# Fitting a minibinder to a sulfur carrier protein

How does a helical protein hold a surface that is part greasy sheet and part flexible tail? The sheet presents aromatic and aliphatic side chains, while the tail ends in two glycines and offers much exposed backbone, whose polar groups are costly to take out of water. This is the problem posed by our target, the sulfur carrier subunit of bacterial molybdopterin synthase.

The target sequence: MKIELNLYASLARYLPRDAGAPGNRIREVSEGTTILELLHDLQVPMDKVKLIFVNGLHARSDEILREGDRVGVFPPVAGG

The starting minibinder, 73 residues long: GEEEEEEFYNDLFTKILLKIMRVLQEKGLEEAERVFKEELKKIEEEVDDEERKEYMKELLRQGMEWLRDIMEQ

Computed backbone of the complex, before any changes:
Amino acid sequence: MKIELNLYASLARYLPRDAGAPGNRIREVSEGTTILELLHDLQVPMDKVKLIFVNGLHARSDEILREGDRVGVFPPVAGG
Amino acid sequence: GEEEEEEFYNDLFTKILLKIMRVLQEKGLEEAERVFKEELKKIEEEVDDEERKEYMKELLRQGMEWLRDIMEQ
Repeated sequence: MKIELNLYASLARYLPRDAGAPGNRIREVSEGTTILELLHDLQVPMDKVKLIFVNGLHARSDEILREGDRVGVFPPVAGG
Repeated sequence: GEEEEEEFYNDLFTKILLKIMRVLQEKGLEEAERVFKEELKKIEEEVDDEERKEYMKELLRQGMEWLRDIMEQ
């Protein structure tokens, strides 16, 4: 299934330089994949994740992704 | 110390962004835009460290840009 993943600020470095599809924010994931699993596979340290949104709504990392979800992930504003 | 200061600014940003998203859901994009502009001014007034201030403002702008993009779909 396909989802859109936006990693902001310092988190953008964890997006693969994958040029296989138009717009490098589209990710293909297995059905039943959680947000946590997605970020783990991209090697995003969870202590660098402050807020997660799905389709404009605040989300938890253990939520299951669905086809066409638009995910936004924001870091803490200070420190690292 | 620095750890307490960092927690303060992270909590402030979190509250601001969640507020804008709640306003977007409850009152629509026009009101969310108004709140966004008000919150940018609050950051400008309350955050003394210039580098942190500019980073917070830029991150909030990116968040708002993402919200606008979602609404246009």

The binder lays helices 1 and 3 across the target's sheet, around Leu51, Phe53 and Phe74, and alongside its tail, Pro75 to Gly80. Each candidate carries substitutions in the binder and is compared with the best design so far, which we call the template. The structures and outcomes here all come from a structural model, so treat them as plausible predictions that no experiment has checked.

## The sheet and the base of the tail

We begin with Y9F, F13Y, L17M and L67I, which together rank about level with the template. The binder's Tyr13 keeps the contact with target Val77 and adds Leu51, but its Met17 gives up target Phe74. Binder position 9 still only grazes the tail, and position 67 loses a faint contact with target Gly56. Gains and losses may cancel, and we keep the starting design.

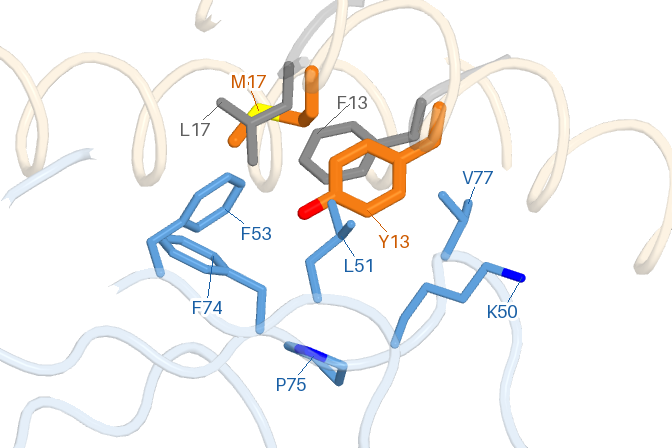
F13Y and L17M near target Leu51, Phe53, Phe74 and Val77, with old side chains in gray, new ones in orange and target residues in blue. The close-ups each come from a single predicted structure, whose polar contacts are dashed; a bond that most other predictions lack is treated as absent in the text.

M56Q, on helix 3, ranks worse. The binder's Met56 rests against target Val77, and with glutamine there the model cannot settle on a binding arrangement. The two side chains are similar in length, so the likely trouble is a polar amide facing a hydrocarbon surface.

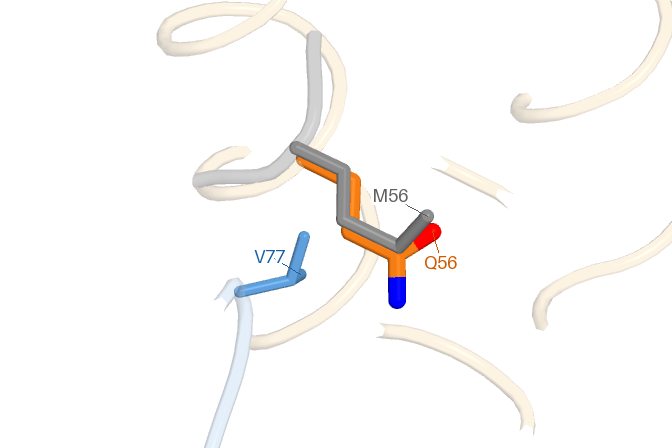
M56Q beside target Val77.

The combination Y9N, F13Y, Q25N and L59D is disfavored by the calculation. In the template, binder Tyr9 and Phe13 lie by target Val77, binder Gln25 meets target Leu57, and binder Leu59 covers target Phe74 and Pro75. No reliable complex emerges. Burying aspartate against those two rings is a reasonable suspect, though the four substitutions cannot be separated.

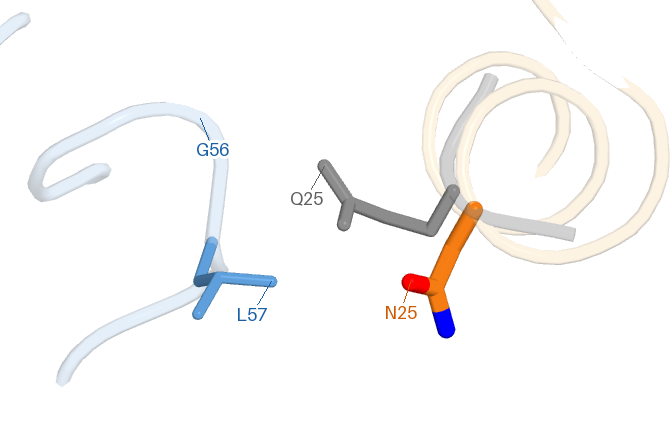
Q25N near target Gly56 and Leu57, with the variant laid onto the template's pose.

With I70L, the ranking is essentially unchanged. Near the end of helix 3, leucine keeps the contact with target Asn55 and adds Arg70. Other contacts come and go, including a lost one between binder Leu17 and target Leu51. This position seems to accept either isomer, and isoleucine stays.

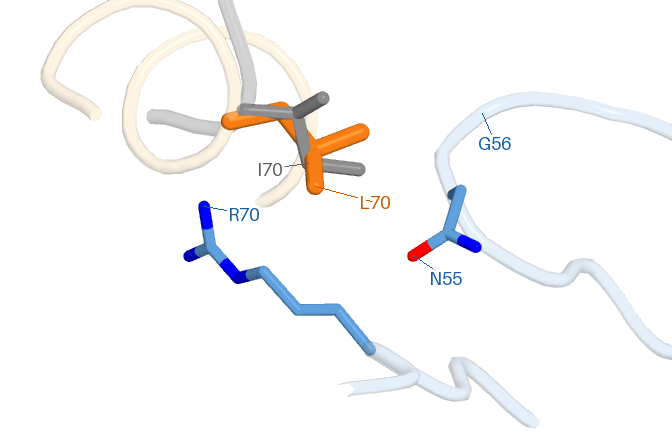
I70L beside target Asn55, Gly56 and Arg70.

A candidate carrying F13E, T14W, M21E and W66M ranks worse, and its placement is uncertain. The glutamates replace side chains that touch target Val77 and Phe53, while a bulky tryptophan replaces the threonine beside target Lys50 and Leu51. The binder also loses Trp66, which spans target Tyr8, Phe53, Val71, Gly72 and Phe74. Buried charge, crowding or lost aromatic surface could each contribute.

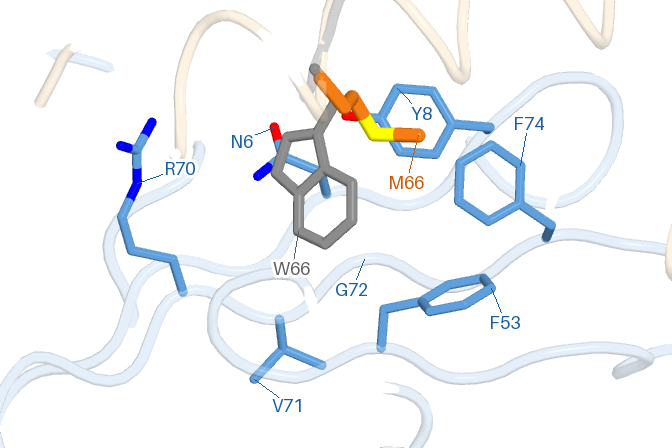
W66M near target Tyr8, Phe53 and Phe74, superimposed on the template's pose.

Next is L59W alone, which the calculation disfavors. The binder's leucine sits on target Phe74 and Pro75, where the sheet runs into the tail, and the tryptophan version has no dependable fit. Since both residues are hydrophobic, size or shape is probably the obstacle.

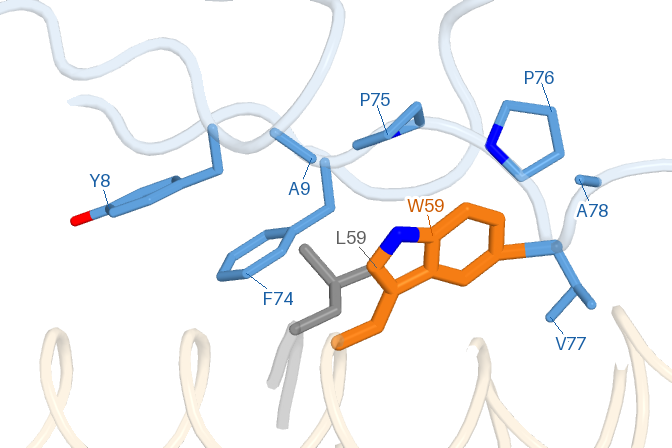
L59W among target Tyr8, Ala9 and Phe74 through Ala78.

Taken together, N10L, R52D, Q62Y and G63V rank worse, leaving no trustworthy complex to inspect. The binder's Asn10 hydrogen bonds to the backbone of target Val77 and Ala78, which a leucine side chain cannot do. That may matter, but binder Gln62 also leans on target Tyr8, and binder Arg52 and Gly63 brush target Ala78 and Phe74, respectively.

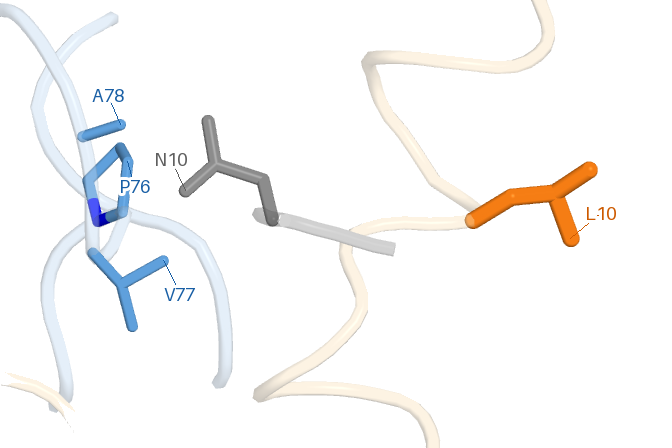
N10L beside target Pro76, Val77 and Ala78, overlaid on the template's pose.

E6K, N10H, F13N and L59D are disfavored as a group. All four original residues touch the target between Phe74 and Ala78, and the model cannot place the altered binder with confidence. Exchanging phenylalanine and leucine for polar groups plausibly removes the nonpolar cover that this stretch needs.

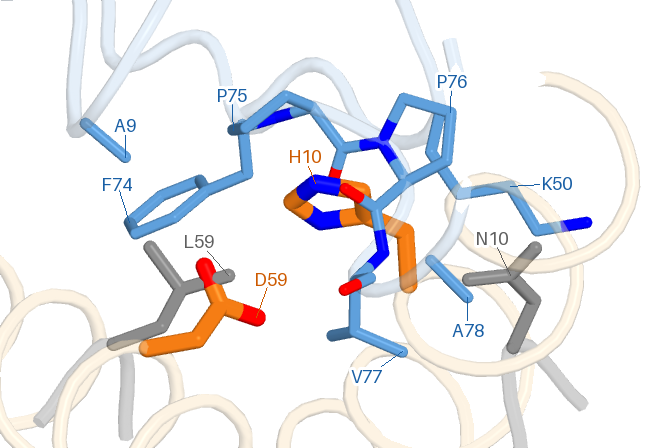
N10H and L59D along target Phe74 through Ala78, shown in the template's pose.

L17R, in the middle of helix 1, ranks worse. Binder Leu17 nestles among target Leu51, Phe53 and Phe74, and with arginine the docking becomes uncertain. A charge in that hydrophobic cluster would probably shed water without finding a compensating partner.

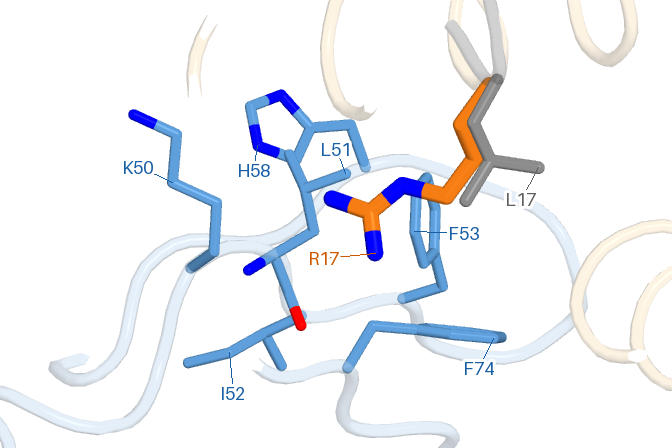
L17R near target Leu51, Phe53 and Phe74, laid onto the template's pose.

## Helix 3, from the periphery to the sheet

E51G ranks better and enters the template. Neither glutamate nor glycine at this binder position makes a lasting contact with the target. Elsewhere, binder Phe13 gains target Leu51, and binder Gln25 loses target Leu57. These shifts do not clearly explain the improvement.

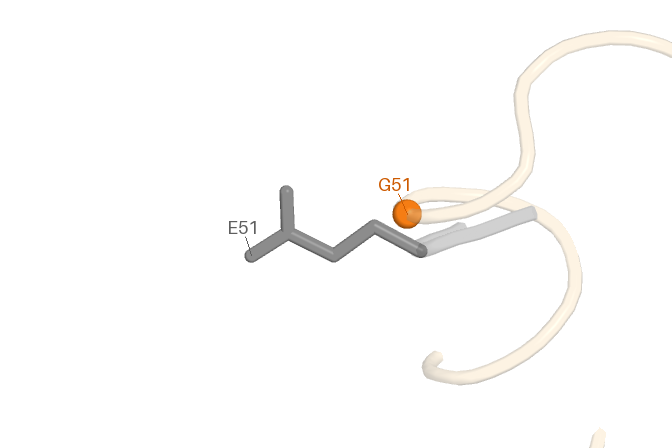
E51G, with no target residue near enough to draw.

Now consider W66Y, which is strongly favored by the calculation. Tyrosine keeps the tryptophan's packing against target Tyr8, Phe53, Gly56, Val71 and Gly72, though it no longer reaches Asn6 or Phe74. It also forms new hydrogen bonds to the backbone of target Asn55, Gly56 and Arg70, and its neighbor, binder Leu67, settles against target Gly56.

Tyrosine seems to suit both sides of this site's chemistry: the ring covers nonpolar surface, while the hydroxyl can both donate and accept hydrogen bonds. We carry Tyr66 forward with Gly51.

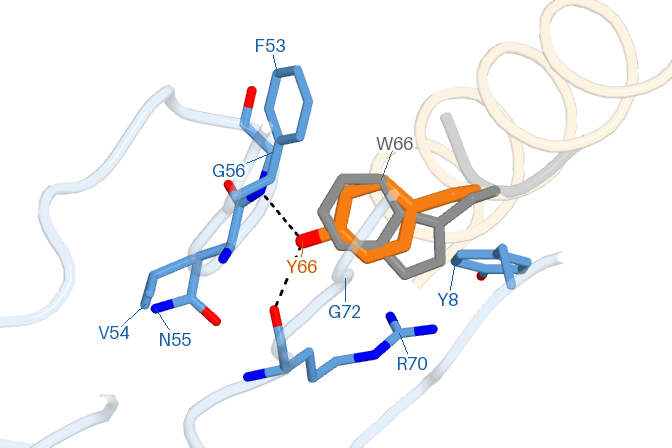
W66Y among target Tyr8, Phe53, Asn55, Gly56, Arg70 and Gly72.

## Alongside the tail

E6D, N10P, F13H and L18I together rank far worse, with no credible binding geometry. The first three positions face the target's tail, while binder Leu18 touches target Leu51, Phe53 and His58. Proline is a likely culprit, since it removes the asparagine's hydrogen bonds and tends to disrupt helices, but it is not tested alone.

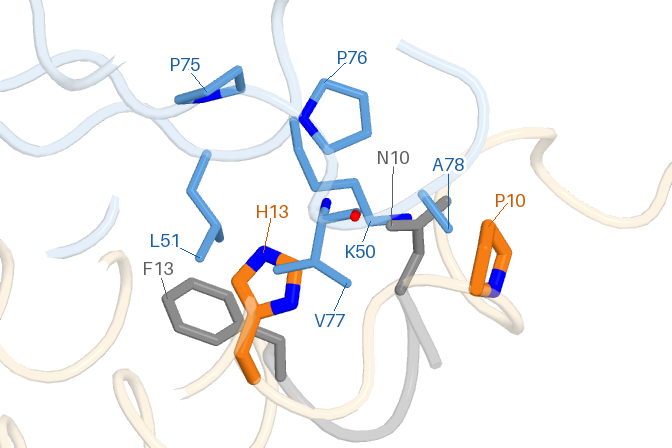
N10P and F13H near target Lys50, Leu51 and Pro75 through Ala78, overlaid on the template's pose.

By itself, E6D makes little difference to the ranking and is not kept. The shorter acid still touches target Ala78 but no longer reaches Gly79. This suggests that the previous candidate's trouble involves its other substitutions.

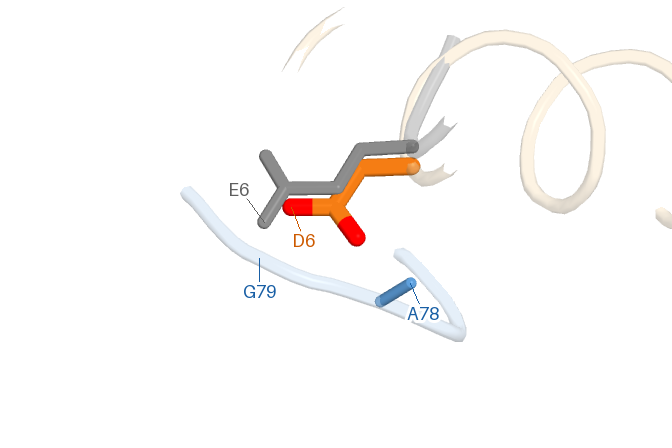
E6D beside target Ala78 and Gly79.

R52Q roughly ties with the template. Where arginine only skims target Ala78, glutamine hydrogen bonds to the backbone of target Val77. However, binder Asp11 loses its salt bridge to target Lys50, and binder Gln62 its hydrogen bond to target Ala9. The trade appears even, and the template stands.

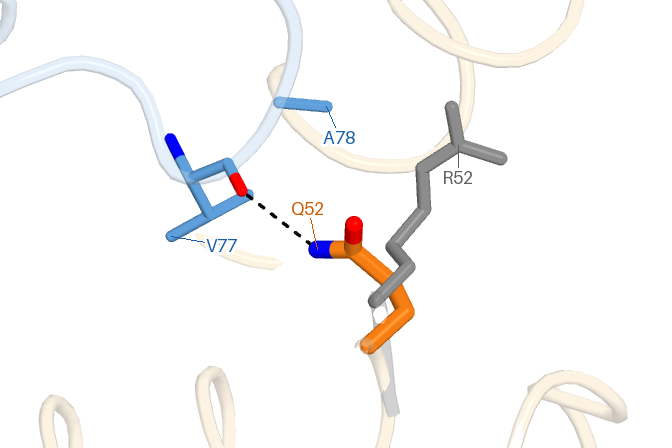
R52Q beside target Val77 and Ala78.

## The contact face of helix 1

M21L ranks far worse. The binder's methionine touches target Phe53, Leu57 and His58, whereas leucine reaches Phe53 and Gly56. Nearby, binder Leu18, Gln25 and Leu67 lose contact with target Leu51, Leu57 and Gly56, respectively. A long, flexible side chain may follow this loop in a way that a branched one cannot, so even a conservative substitution can be costly.

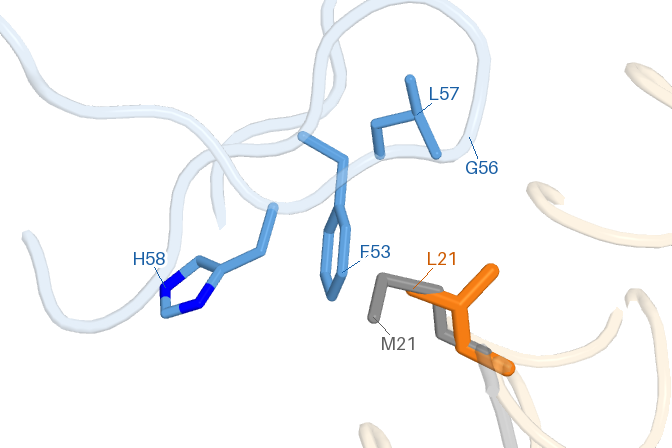
M21L against target Phe53, Gly56, Leu57 and His58.

Y9H is disfavored by the calculation. Either ring makes only glancing contact with target Val77, although the salt bridge from binder Asp11 to target Lys50 disappears. The local contacts leave this result unexplained.

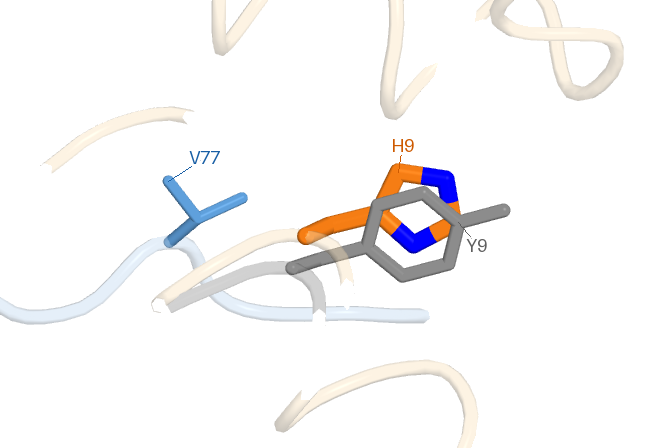
Y9H near target Val77.

With L18F, L67V, D69N and Q73F, the candidate ranks far worse. Binder Phe18 meets the same partners as leucine, but binder Val67 and Phe73 make no persistent contact. Binder Asn69 replaces a like-charge approach to target Glu4 with a hydrogen bond, at the price of the salt bridge to target Arg70. The salt bridge to target Lys50 and some tail contacts vanish too, so the damage may have several sources.

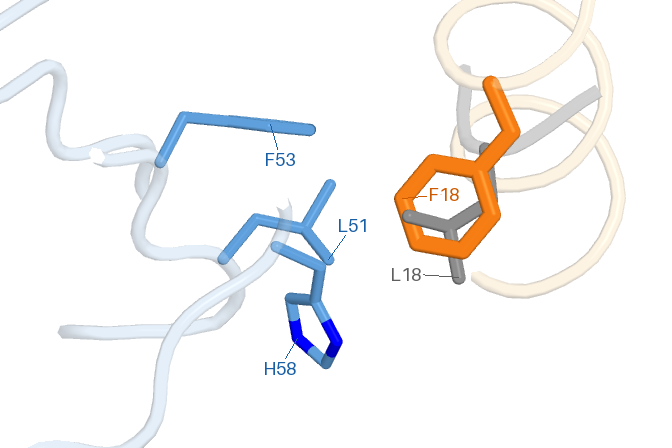
L18F against target Leu51, Phe53 and His58.

## The tip of the tail

E2Y, N10S, R52F and Y55N rank better together, and all four join the template. Binder Tyr2 packs against target Gly79 and hydrogen bonds to its backbone, where glutamate had no stable contact. Binder Ser10 keeps the hydrogen bond to target Val77 but loses the one to Ala78.

On helix 3, Phe52 lies along target Val77, Ala78 and Gly79, a stretch that arginine hardly reaches. Binder Asn55 exchanges tyrosine's packing on target Ala9 and Val77 for hydrogen bonds to the backbone of target Ala78 and Gly79. Both helices now engage the far end of the tail, which may explain the gain, although no single substitution can take the credit.

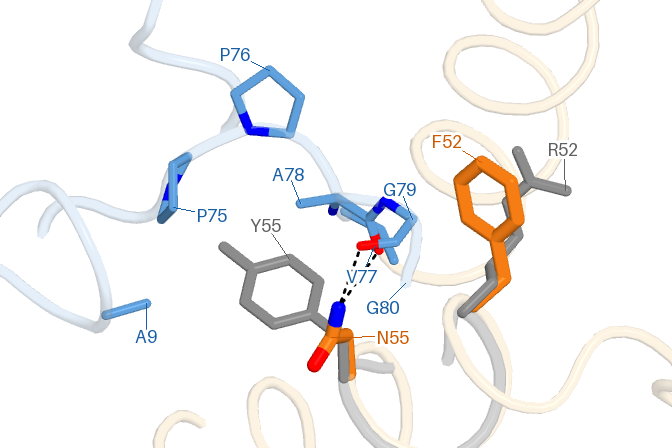
Y55N and R52F near target Ala9 and Pro75 through Gly80.

## The whole interface

The best design combines E2Y, N10S, E51G, R52F, Y55N and W66Y. It ranks far better than the starting design, and its interface is predicted with confidence.

Its sequence: GYEEEEEFYSDLFTKILLKIMRVLQEKGLEEAERVFKEELKKIEEEVDDEGFKENMKELLRQGMEYLRDIMEQ

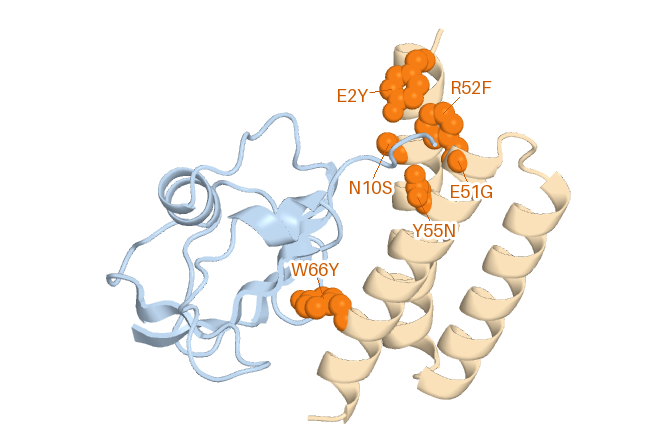
The final complex, with the target in pale blue, the binder in pale orange and side chains that differ from the start as orange spheres.

So what does this target want? Over its sheet and the base of its tail, the predictions favor well-fitted hydrophobic side chains: the binder's Phe13, Leu17, Leu18, Met21, Met56 and Leu59. Single substitutions argue against arginine at 17, a polar amide at 56, branched leucine at 21 and bulky tryptophan at 59.

Where the target exposes backbone, the predictions favor packing combined with hydrogen bonds. Tyrosine at binder position 66 is the clearest case. Along the tail, the preferred binder has aromatic rings at 2 and 52 and small polar side chains at 10 and 55, supported only as a set. At the rim, it keeps Tyr9, along with salt bridges from its Asp11 and Asp69 to target Lys50 and Arg70.

In short, the calculation favors a binder that keeps charge off the hydrophobic center, matches its shape, and offers hydrogen bonds to the backbone around it.